Substitutions in a minibinder against a Stappiaceae recombinase family protein

The target is a recombinase family protein from Stappiaceae.

Target sequence: MEAETRTFAYTLVTDGREQAQERAALIRRDVDYLFQDWMVKPNKRRLQFERMKLHLQPGDTLIVWKLERLGLDDAEMLSFLEWLRSRQVTLKCLSQAGTLTDFIVKLRQSLCLADPLAGHDGHVLRHLCELETQAEKLAKDLQSLDTDAAATADSVKALAGDVRKHLGFIARQIRFGEYSSALGRIDEIVNDF

Starting binder sequence: MSKKKEKKLIKELLNDPKAIKKAQILFKLILIVEEFEGEEAKRLLLYVRFKFMDTKYYPLVRYFLEEEEGQDVEELDKEAEREFGR

Here is the predicted structure of the unmutated complex.
């Protein structure tokens, strides 16, 4: 029988004064391992975060104040949470309700990675995938016609890739009620045409 | 635009691979926004339609919406013009 669950705490500190109380809350947990990175300068590497990942083992618990203190964007966050799940590491957020699975589901919906056929998130993902597929077919057809069409085919592929990124952001912005930002991104697409 | 002029323009656009791709992008954007509910999403959809009506690609977008989705584009465009046309 396993005797004790090991506990880890992590935080990225961007403003020590504003985060003093939440850092104190992490310290009061008396965790086995406390890791802190300080984002004093742009592009500073998070060495303690990487060291923490090397220490984590199945059965460990990772404690954070809130997900944002991991300092990851949404795609990086999803990858990390999936990694925690695959290693059977429990996540505990002191200021956010939810399990590791709850956070993964929410992030997948935000990133339009839900089952492509299972709902309107799936319908959005299907439209994005169809756009990419149609661009690839057009590029192949152009390349089969002549050598001068190769630059046009590359241009079509590049356009589809760039627009898929914009459409993905638009869908996420609408899902989270950020309609003014979605409008701005739509205007960018129209202005580039 | 008369329907005869529109059909001629559609044929010209169908011979331009970049125009086809741009029309497909605008068409898919409309479909994506349509997947969302609520008054703000509905207002966004009307804005999107209004903005796209001014592009040279709109005859082809309209064709895709009518032929592939069965939409009454004329009525929807009138609604967008009522909301944003001034």
């Amino acid at each position: 029988m396993e005797a004790e669950t090991r506990t880890f705490a992590y935080t990225l500190v961007t403003d020590g004064r504003e985060q003093a109380q939440e850092r104190a809350a992490l310290i009061r947990r008396d965790v086995d391992y406390l890791f802190q990175d300080w984002m004093v300068k742009p592009n500073k590497r998070r060495l303690q975060f990487e060291r923490m990942k090397l220490h984590l083992q199945p059965g460990d618990t990772l404690i954070v104040w809130k997900l944002e203190r991991l300092g990851l964007d949404d795609a990086e966050m999803l990858s990390f949470l999936e990694w925690l799940r695959s290693r059977q590491v429990t996540l505990k957020c002191l200021s956010q309700a939810g399990t590791l699975t709850d956070f993964i589901v929410k992030l997948r919906q935000s990133l339009c990675l839900a089952d492509p056929l299972a709902g309107h998130d799936g319908h959005v993902l299907r439209h994005l995938c169809e756009l990419e597929t149609q661009a690839e077919k057009l590029a192949k057809d152009l390349q089969s016609l002549d050598t001068d069409a190769a630059a046009t085919a590359d241009s079509v592929k590049a356009l589809a890739g760039d627009v898929r990124k914009h459409l993905g952001f638009i869908a996420r912005q609408i899902r989270f009620g950020e309609y003014s930002s979605a409008l701005g991104r739509i205007d960018e697409i129209v202005n580039d045409f | 635009m008369s329907k005869k002029k529109e059909k001629k323009l559609i044929k010209e656009l169908l011979n331009d691979p970049k125009a086809i791709k741009k029309a497909q992008i605008l068409f898919k954007l409309i479909l994506i926004v349509e997947e969302f509910e609520g008054e703000e999403a509905k207002r966004l959809l009307l804005y999107v339609r209004f903005k796209f009506m001014d592009t040279k690609y709109y005859p082809l977008v309209r064709y895709f919406l009518e032929e592939e989705e069965g939409q009454d584009v004329e009525e929807l465009d009138k609604e967008a013009e009522r909301e944003f046309g001034r």

All structures and effects described here come from prediction, and nobody has measured binding.

The first mutant is P17I+F36K. Binder Pro17 touches target Leu142, while Phe36, in a binder loop, sits against target Val124, Ala171, Ile174 and Arg175. Predicted affinity decreases, and no reliable complex emerges. A lysine plausibly suits this mostly nonpolar patch poorly, especially beside an arginine, though P17I may contribute.

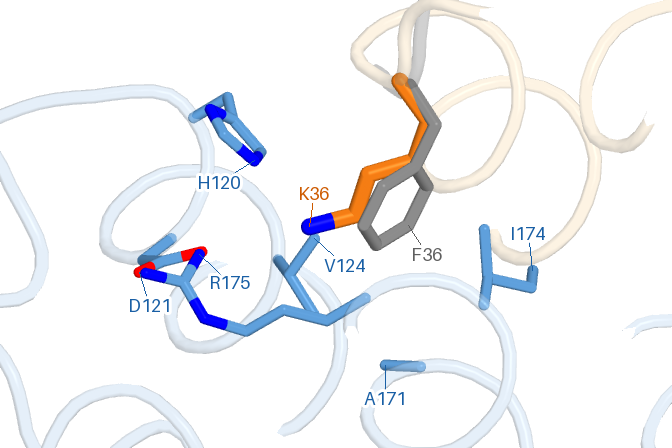
F36K overlaid on the parent pose near target Val124, Ile174 and Arg175, with the old side chain gray, the new one orange and target residues blue. Throughout, dashed lines are the polar contacts of just the one model drawn; only those that persist from model to model count as bonds in the text.

E40R+Y47K changes the binder's third helix, where Glu40 touches target Tyr179, and Tyr47 lies against Leu183 and hydrogen bonds to Asp187. The calculation disfavors the pair and cannot place the binder with confidence. Lysine could in principle pair with Asp187, but may be a poor replacement for a ring covering Leu183.

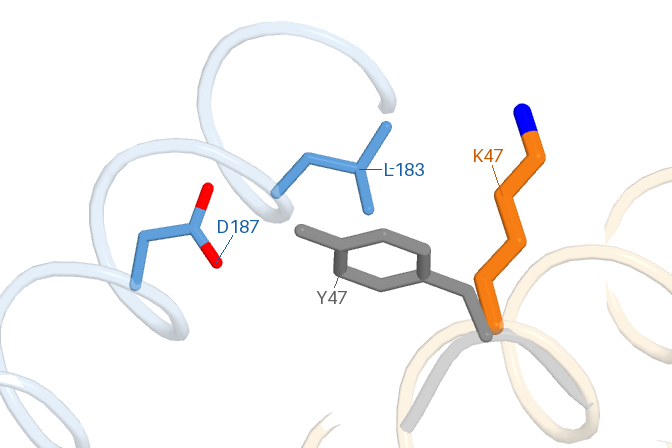
Y47K overlaid on the parent pose, beside target Leu183 and Asp187.

In L26F+V48W+K51Y, the original Leu26 contacts target Phe193, Val48 contacts Ile186, and Lys51 touches Val190 and forms a salt bridge with Asp187. The combination is predicted to be harmful, leaving the binding mode uncertain. Three aromatic rings may crowd the interface, and tyrosine cannot maintain a salt bridge.

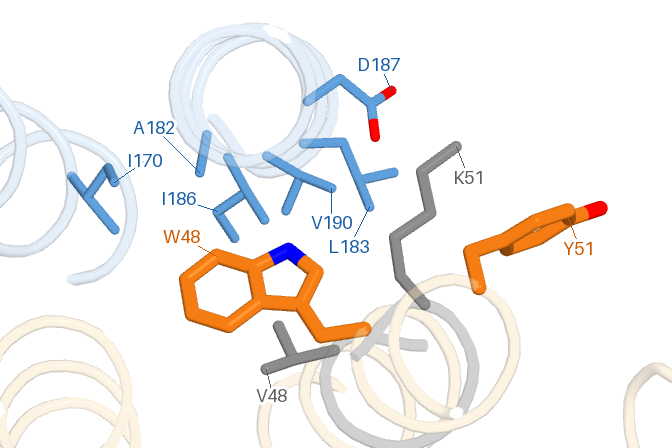
V48W and K51Y overlaid on the parent pose, near target Ile186, Asp187 and Val190.

Next comes P17D+I25E+E35L. Pro17 meets target Leu142. On the binder's second helix, Ile25 nestles among target Leu131, Leu159, Val163 and Phe193, and Glu35 touches His120, His123 and Val124. Predicted affinity drops, with no dependable pose. My main suspect is Glu25, since burying a carboxylate among hydrocarbons is costly, but the mutant does not isolate it.

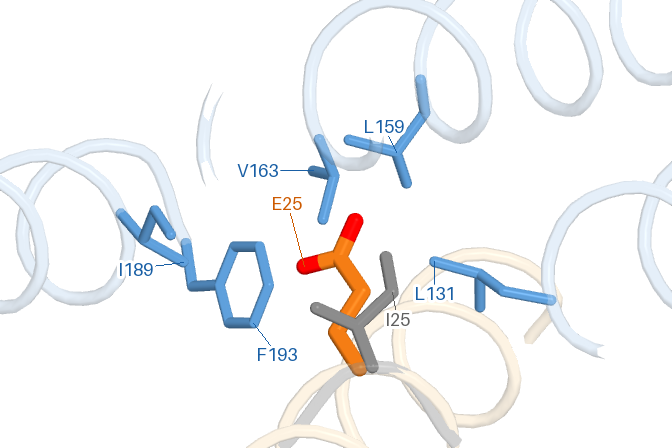
I25E overlaid on the parent pose, among target Leu131, Leu159, Val163 and Phe193.

K22N+K28T replaces two binder lysines. Lys22 lies along target Leu159 and Phe193, while Lys28 rests on His127 and pairs with Glu130. This mutant is disfavored, and its placement is unresolved. Lysine offers a long nonpolar stem as well as a charge, and these shorter side chains probably supply neither adequately.

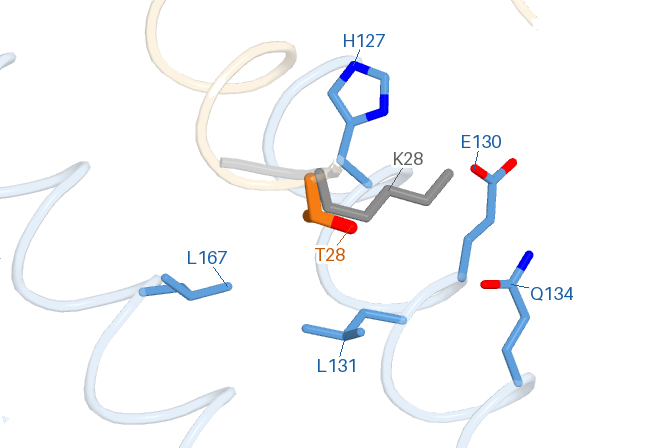
K28T near target His127, Glu130 and Leu131.

K22F+F36M alters Lys22, next to target Leu159 and Phe193, and Phe36, on the patch around Val124 and Ile174. Predicted affinity falls, again without a trustworthy complex. Both replacements are hydrophobic, which suggests that shape matters too: flexible methionine may not reproduce the flat ring at position 36.

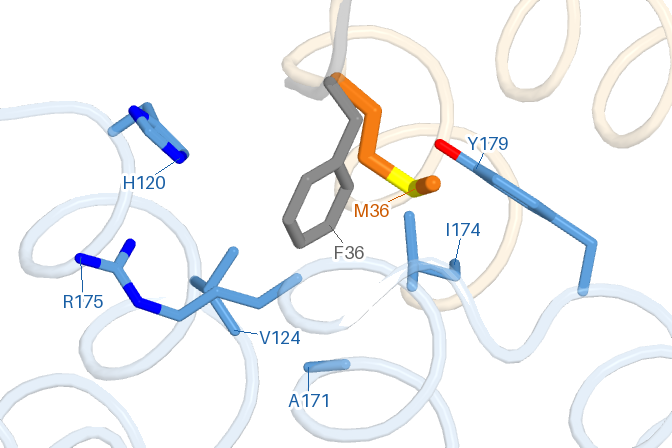
F36M overlaid on the parent pose, near target Val124, Ala171, Ile174 and Arg175.

L9K+F52I combines a change at Leu9, which sits in the binder's first helix without a stable target contact, with one at Phe52, which touches target Ile186 and Val190. Predicted affinity increases greatly, and this becomes the parent sequence. Neither new residue keeps a steady contact. Elsewhere, binder Val33 reaches target Ile174, Lys28 reaches Leu131 and Lys51 hydrogen bonds to Asn191, while Ile32 loses Val124. Perhaps the helices settle better without the ring, but the contacts do not establish why, or which substitution matters.

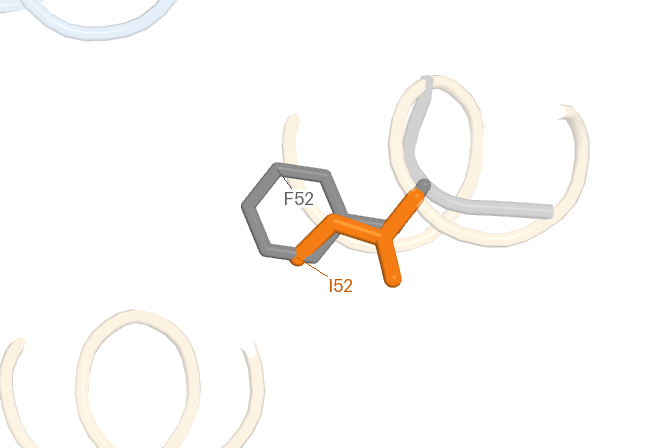
F52I, with the previous binder overlaid on the new pose and no target residue near enough to show.

The following mutant is K21L+Q24S+E37A. Binder Lys21 hydrogen bonds to the backbone of target Leu131 and lies among Ala135, Val156, Leu159 and Ala160. Gln24 touches target Gln134, and Glu37, in a loop, has no regular partner. The calculation favors the set, so all three are carried forward. Leu21 keeps the nonpolar contacts but not the hydrogen bond, and Ser24 hydrogen bonds to Gln134. An uncharged side chain plausibly suits the greasy pocket at position 21 better.

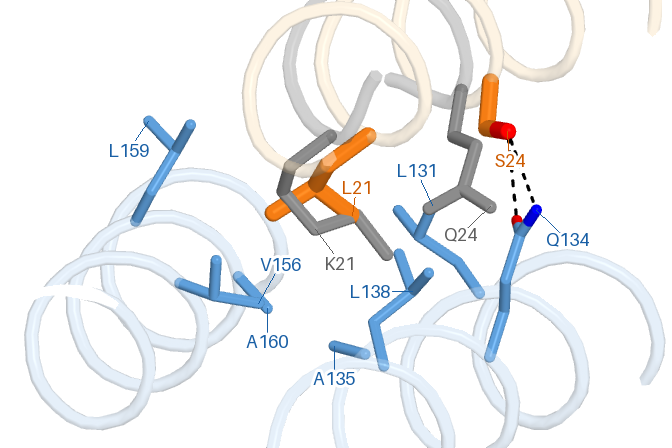
K21L and Q24S near target Gln134, Ala135, Val156 and Leu159.

L21I+A37E swaps the leucine in that pocket for its isomer and restores glutamate at the noncontacting loop position. The pair is predicted to be helpful and becomes the parent sequence. Ile21 touches the same target residues, and Glu37 still has no steady partner. Binder Ile32 regains target Leu128, lost in the previous step, while Lys18 loses a hydrogen bond to Ser155. Isoleucine may fit more snugly, though the contacts do not really explain the gain.

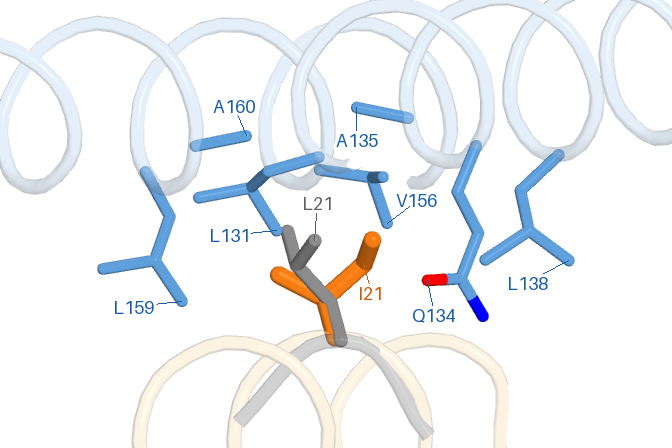
L21I among target Ala135, Val156, Leu159 and Ala160.

S24Q+V48T changes Ser24, hydrogen bonded to target Gln134, and Val48, which rests on Ile186. Predicted affinity is essentially unchanged, and the parent sequence stays. Gln24 only grazes target Leu131 and Gln134, while Thr48 keeps the Ile186 contact. The serine's hydrogen bond therefore seems dispensable.

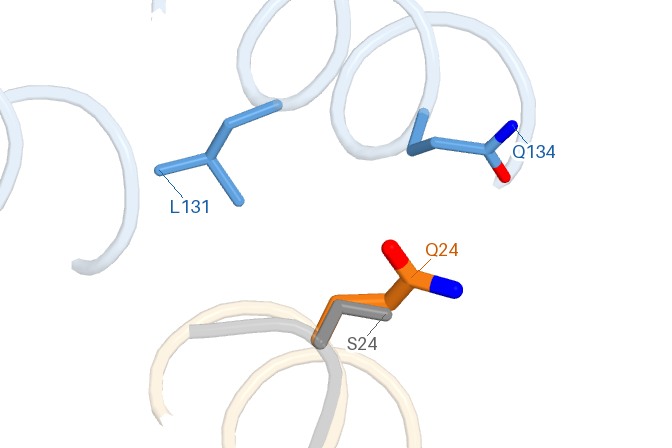
S24Q beside target Leu131 and Gln134.

L14M+V48T pairs that change next to target Ile186 with one at Leu14, a first-helix residue lacking lasting target contact. It is predicted to be harmless but offers no gain, so it is not kept. Met14 likewise stays off the target, and Thr48 now just brushes Ile186. Threonine is probably tolerated because its size and branching resemble valine's.

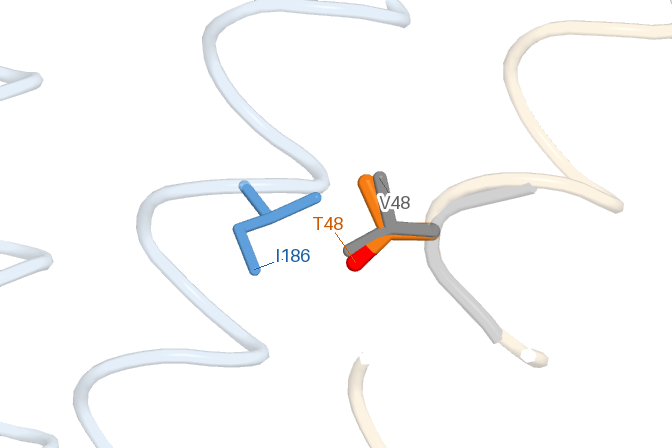
V48T beside target Ile186.

In V33I+K51F, the outgoing Val33 touches target Ile174, and Lys51 contacts Val190, pairs with Asp187 and hydrogen bonds to Asn191. Predicted affinity decreases. Ile33 retains its contact and Phe51 lies against Asp187 and Val190, but both of the lysine's polar interactions vanish, and binder Tyr47 also loses Asp187. Stripping this aspartate of its partners is the likely cost, consistent with the earlier mutant containing K51Y.

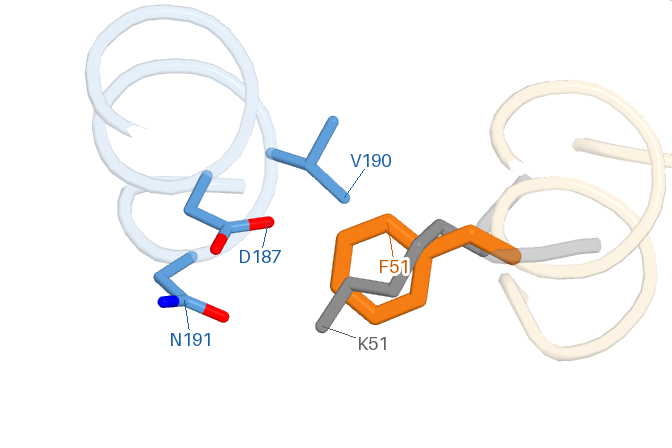
K51F near target Asp187, Val190 and Asn191.

L26D+F36A replaces Leu26, against target Phe193, and Phe36, against Val124, Ala171, Ile174 and Arg175. The calculation strongly disfavors it. Asp26 only skims target Ile189 and Val190, Ala36 hardly reaches Ile174, and binder Ile25 and Ile32 lose Phe193 and Leu128, respectively. Hydrophobic coverage shrinks at two separate sites, and either could account for the result.

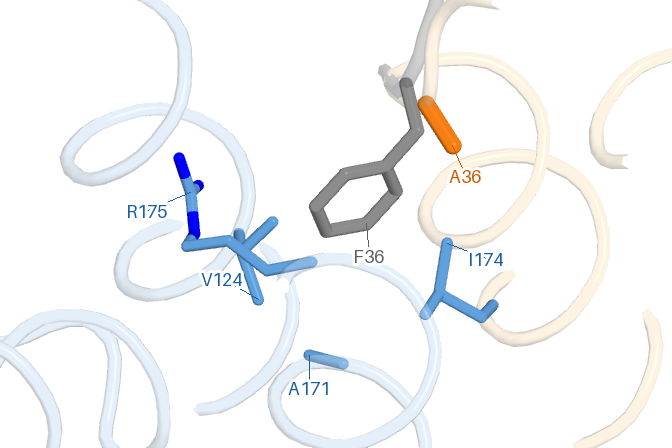
F36A near target Val124, Ala171, Ile174 and Arg175.

I21W+L31Y puts aromatics in place of Ile21, in the pocket by target Val156 and Leu159, and Leu31, which touches His127. Predicted affinity falls sharply. Tyr31 keeps His127, and Trp21 extends to target Leu131, Gln134 and Leu138. However, binder Ile20, Lys22 and Ile25 lose Leu138, Leu159 and Leu131, respectively. Tryptophan appears to make its extra contacts by displacing its neighbors.

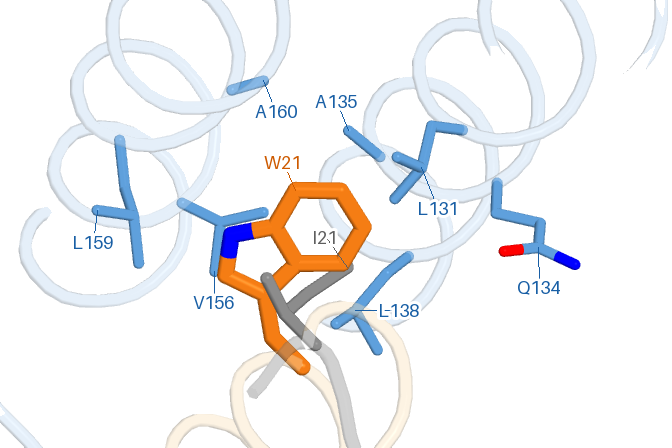
I21W among target Leu131, Leu138, Val156 and Leu159.

I25V+F36L+L44F exchanges hydrophobic residues for others. Ile25 touches target Leu131, Val163 and Phe193, Phe36 covers the Val124 patch, and third-helix Leu44 meets Ile174, Leu183 and Ile186. The set is predicted to be very harmful. Val25 keeps its partners and Phe44 adds target Tyr179 and Ala182, but Leu36 retains only Ile174, and binder Tyr47 loses Asp187. Leucine seems unable to span the patch at position 36, and the larger Phe44 may disturb its helix.

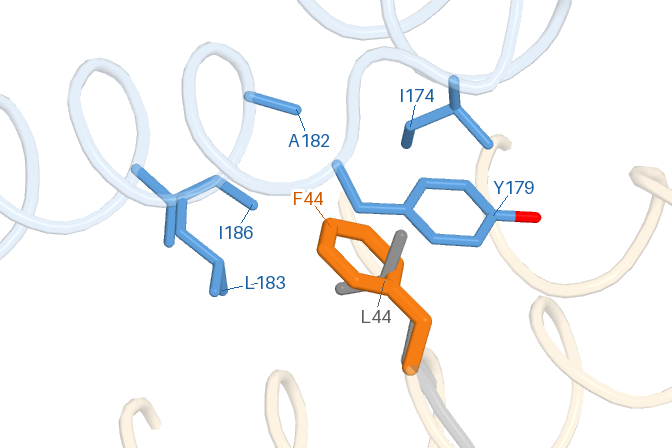
L44F near target Ile174, Tyr179, Leu183 and Ile186, with the parent binder overlaid on the new pose.

With K28R+I32A+V48P, the residues replaced are Lys28, which hydrogen bonds to target His127 and pairs with Glu130, Ile32, set among Val124, His127, Leu128 and Leu167, and Val48, on Ile186. There is a large decrease in predicted affinity. Arg28 keeps His127 and gains Leu131 but lacks the salt bridge, and Ala32 reaches only Val124. Pro48 still touches Ile186, although proline tends to distort helices. Any of the three could be responsible.

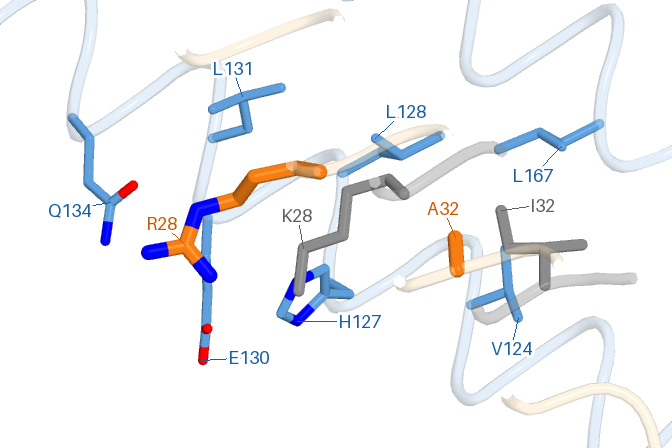
K28R and I32A near target Val124, His127, Leu128 and Glu130.

L29M+I32K alters the binder's second helix, where Leu29 contacts target Leu167, Ile170 and Ile186, and Ile32 fills the site by Leu128. It is heavily disfavored, and no convincing pose is found. Methionine is a fairly mild change, so a charge entering the nonpolar site at position 32 is the likelier cause.

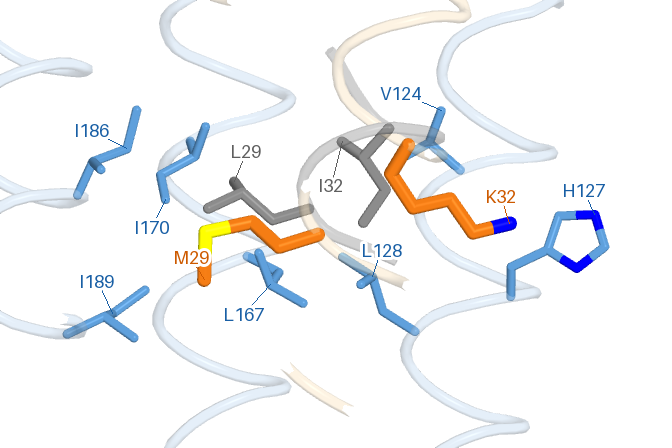
L29M and I32K near target Leu128, Leu167, Ile170 and Ile186.

K22A+S24D changes Lys22, along target Leu159 and Phe193, and Ser24, bonded to Gln134. Predicted affinity goes down. Ala22 keeps only Phe193, Asp24 trades the hydrogen bond for contact with Leu131, and binder Leu29 loses target Ile170. Since glutamine at position 24 was tolerated without that bond, the shortened residue 22 or an acid against leucine seems a better explanation.

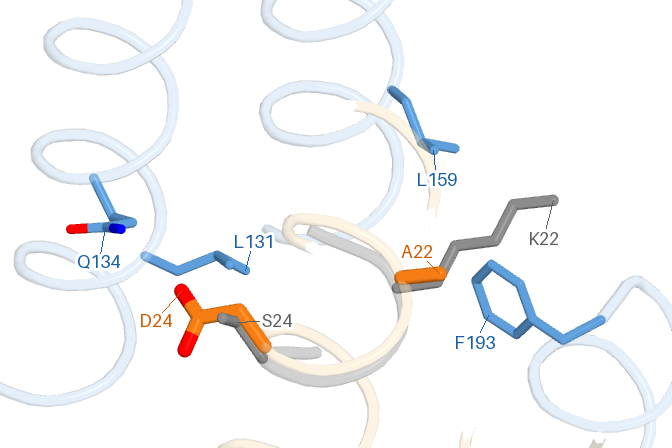
K22A and S24D near target Leu131, Gln134, Leu159 and Phe193.

The best design overall is the parent sequence reached with L21I+A37E, which differs from the start by L9K+K21I+Q24S+F52I. It is very strongly favored over the start, and its interface is predicted with confidence.

Final binder sequence: MSKKKEKKKIKELLNDPKAIIKASILFKLILIVEEFEGEEAKRLLLYVRFKIMDTKYYPLVRYFLEEEEGQDVEELDKEAEREFGR

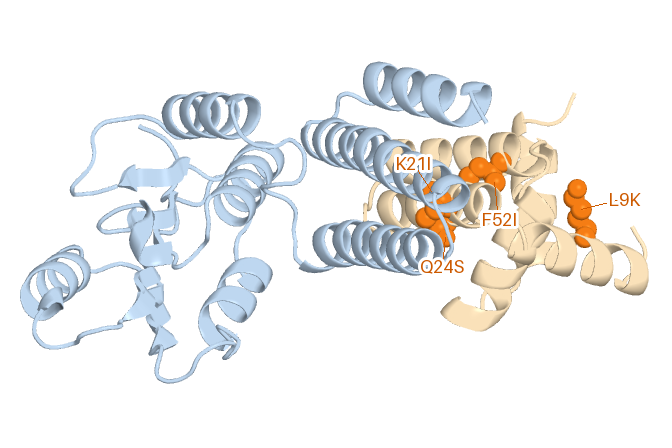
The final complex, with the target pale blue, the binder pale orange and side chains that differ from the start as orange spheres.

For this target, the predictions favor a stripe of medium-sized aliphatic residues on the binder's second helix: Ile21 by target Val156 and Leu159, Ile25 by Leu131 and Val163, Leu26 by Phe193, Leu29 by Leu167 and Ile170, and Ile32 by Leu128. Binder Phe36 continues it over target Val124 and Ile174, and every mutant replacing that ring is disfavored. On the third helix, Leu44 and a small branched residue at position 48 cover target Ile186, while Ile52, introduced together with Lys9, need not touch the target steadily.

Around this core, the calculation favors keeping binder Lys28 for target His127 and Glu130, Tyr47 and Lys51 for Asp187, and the long stem of Lys22 by Leu159 and Phe193. Position 24 accepts serine or glutamine. The predictions argue against charges or alanine in the hydrophobic stripe, oversized aromatics at positions 21, 44 and 48, proline within the third helix, and loss of the salt bridges. Because every mutant combines substitutions, these preferences for individual positions remain inferences.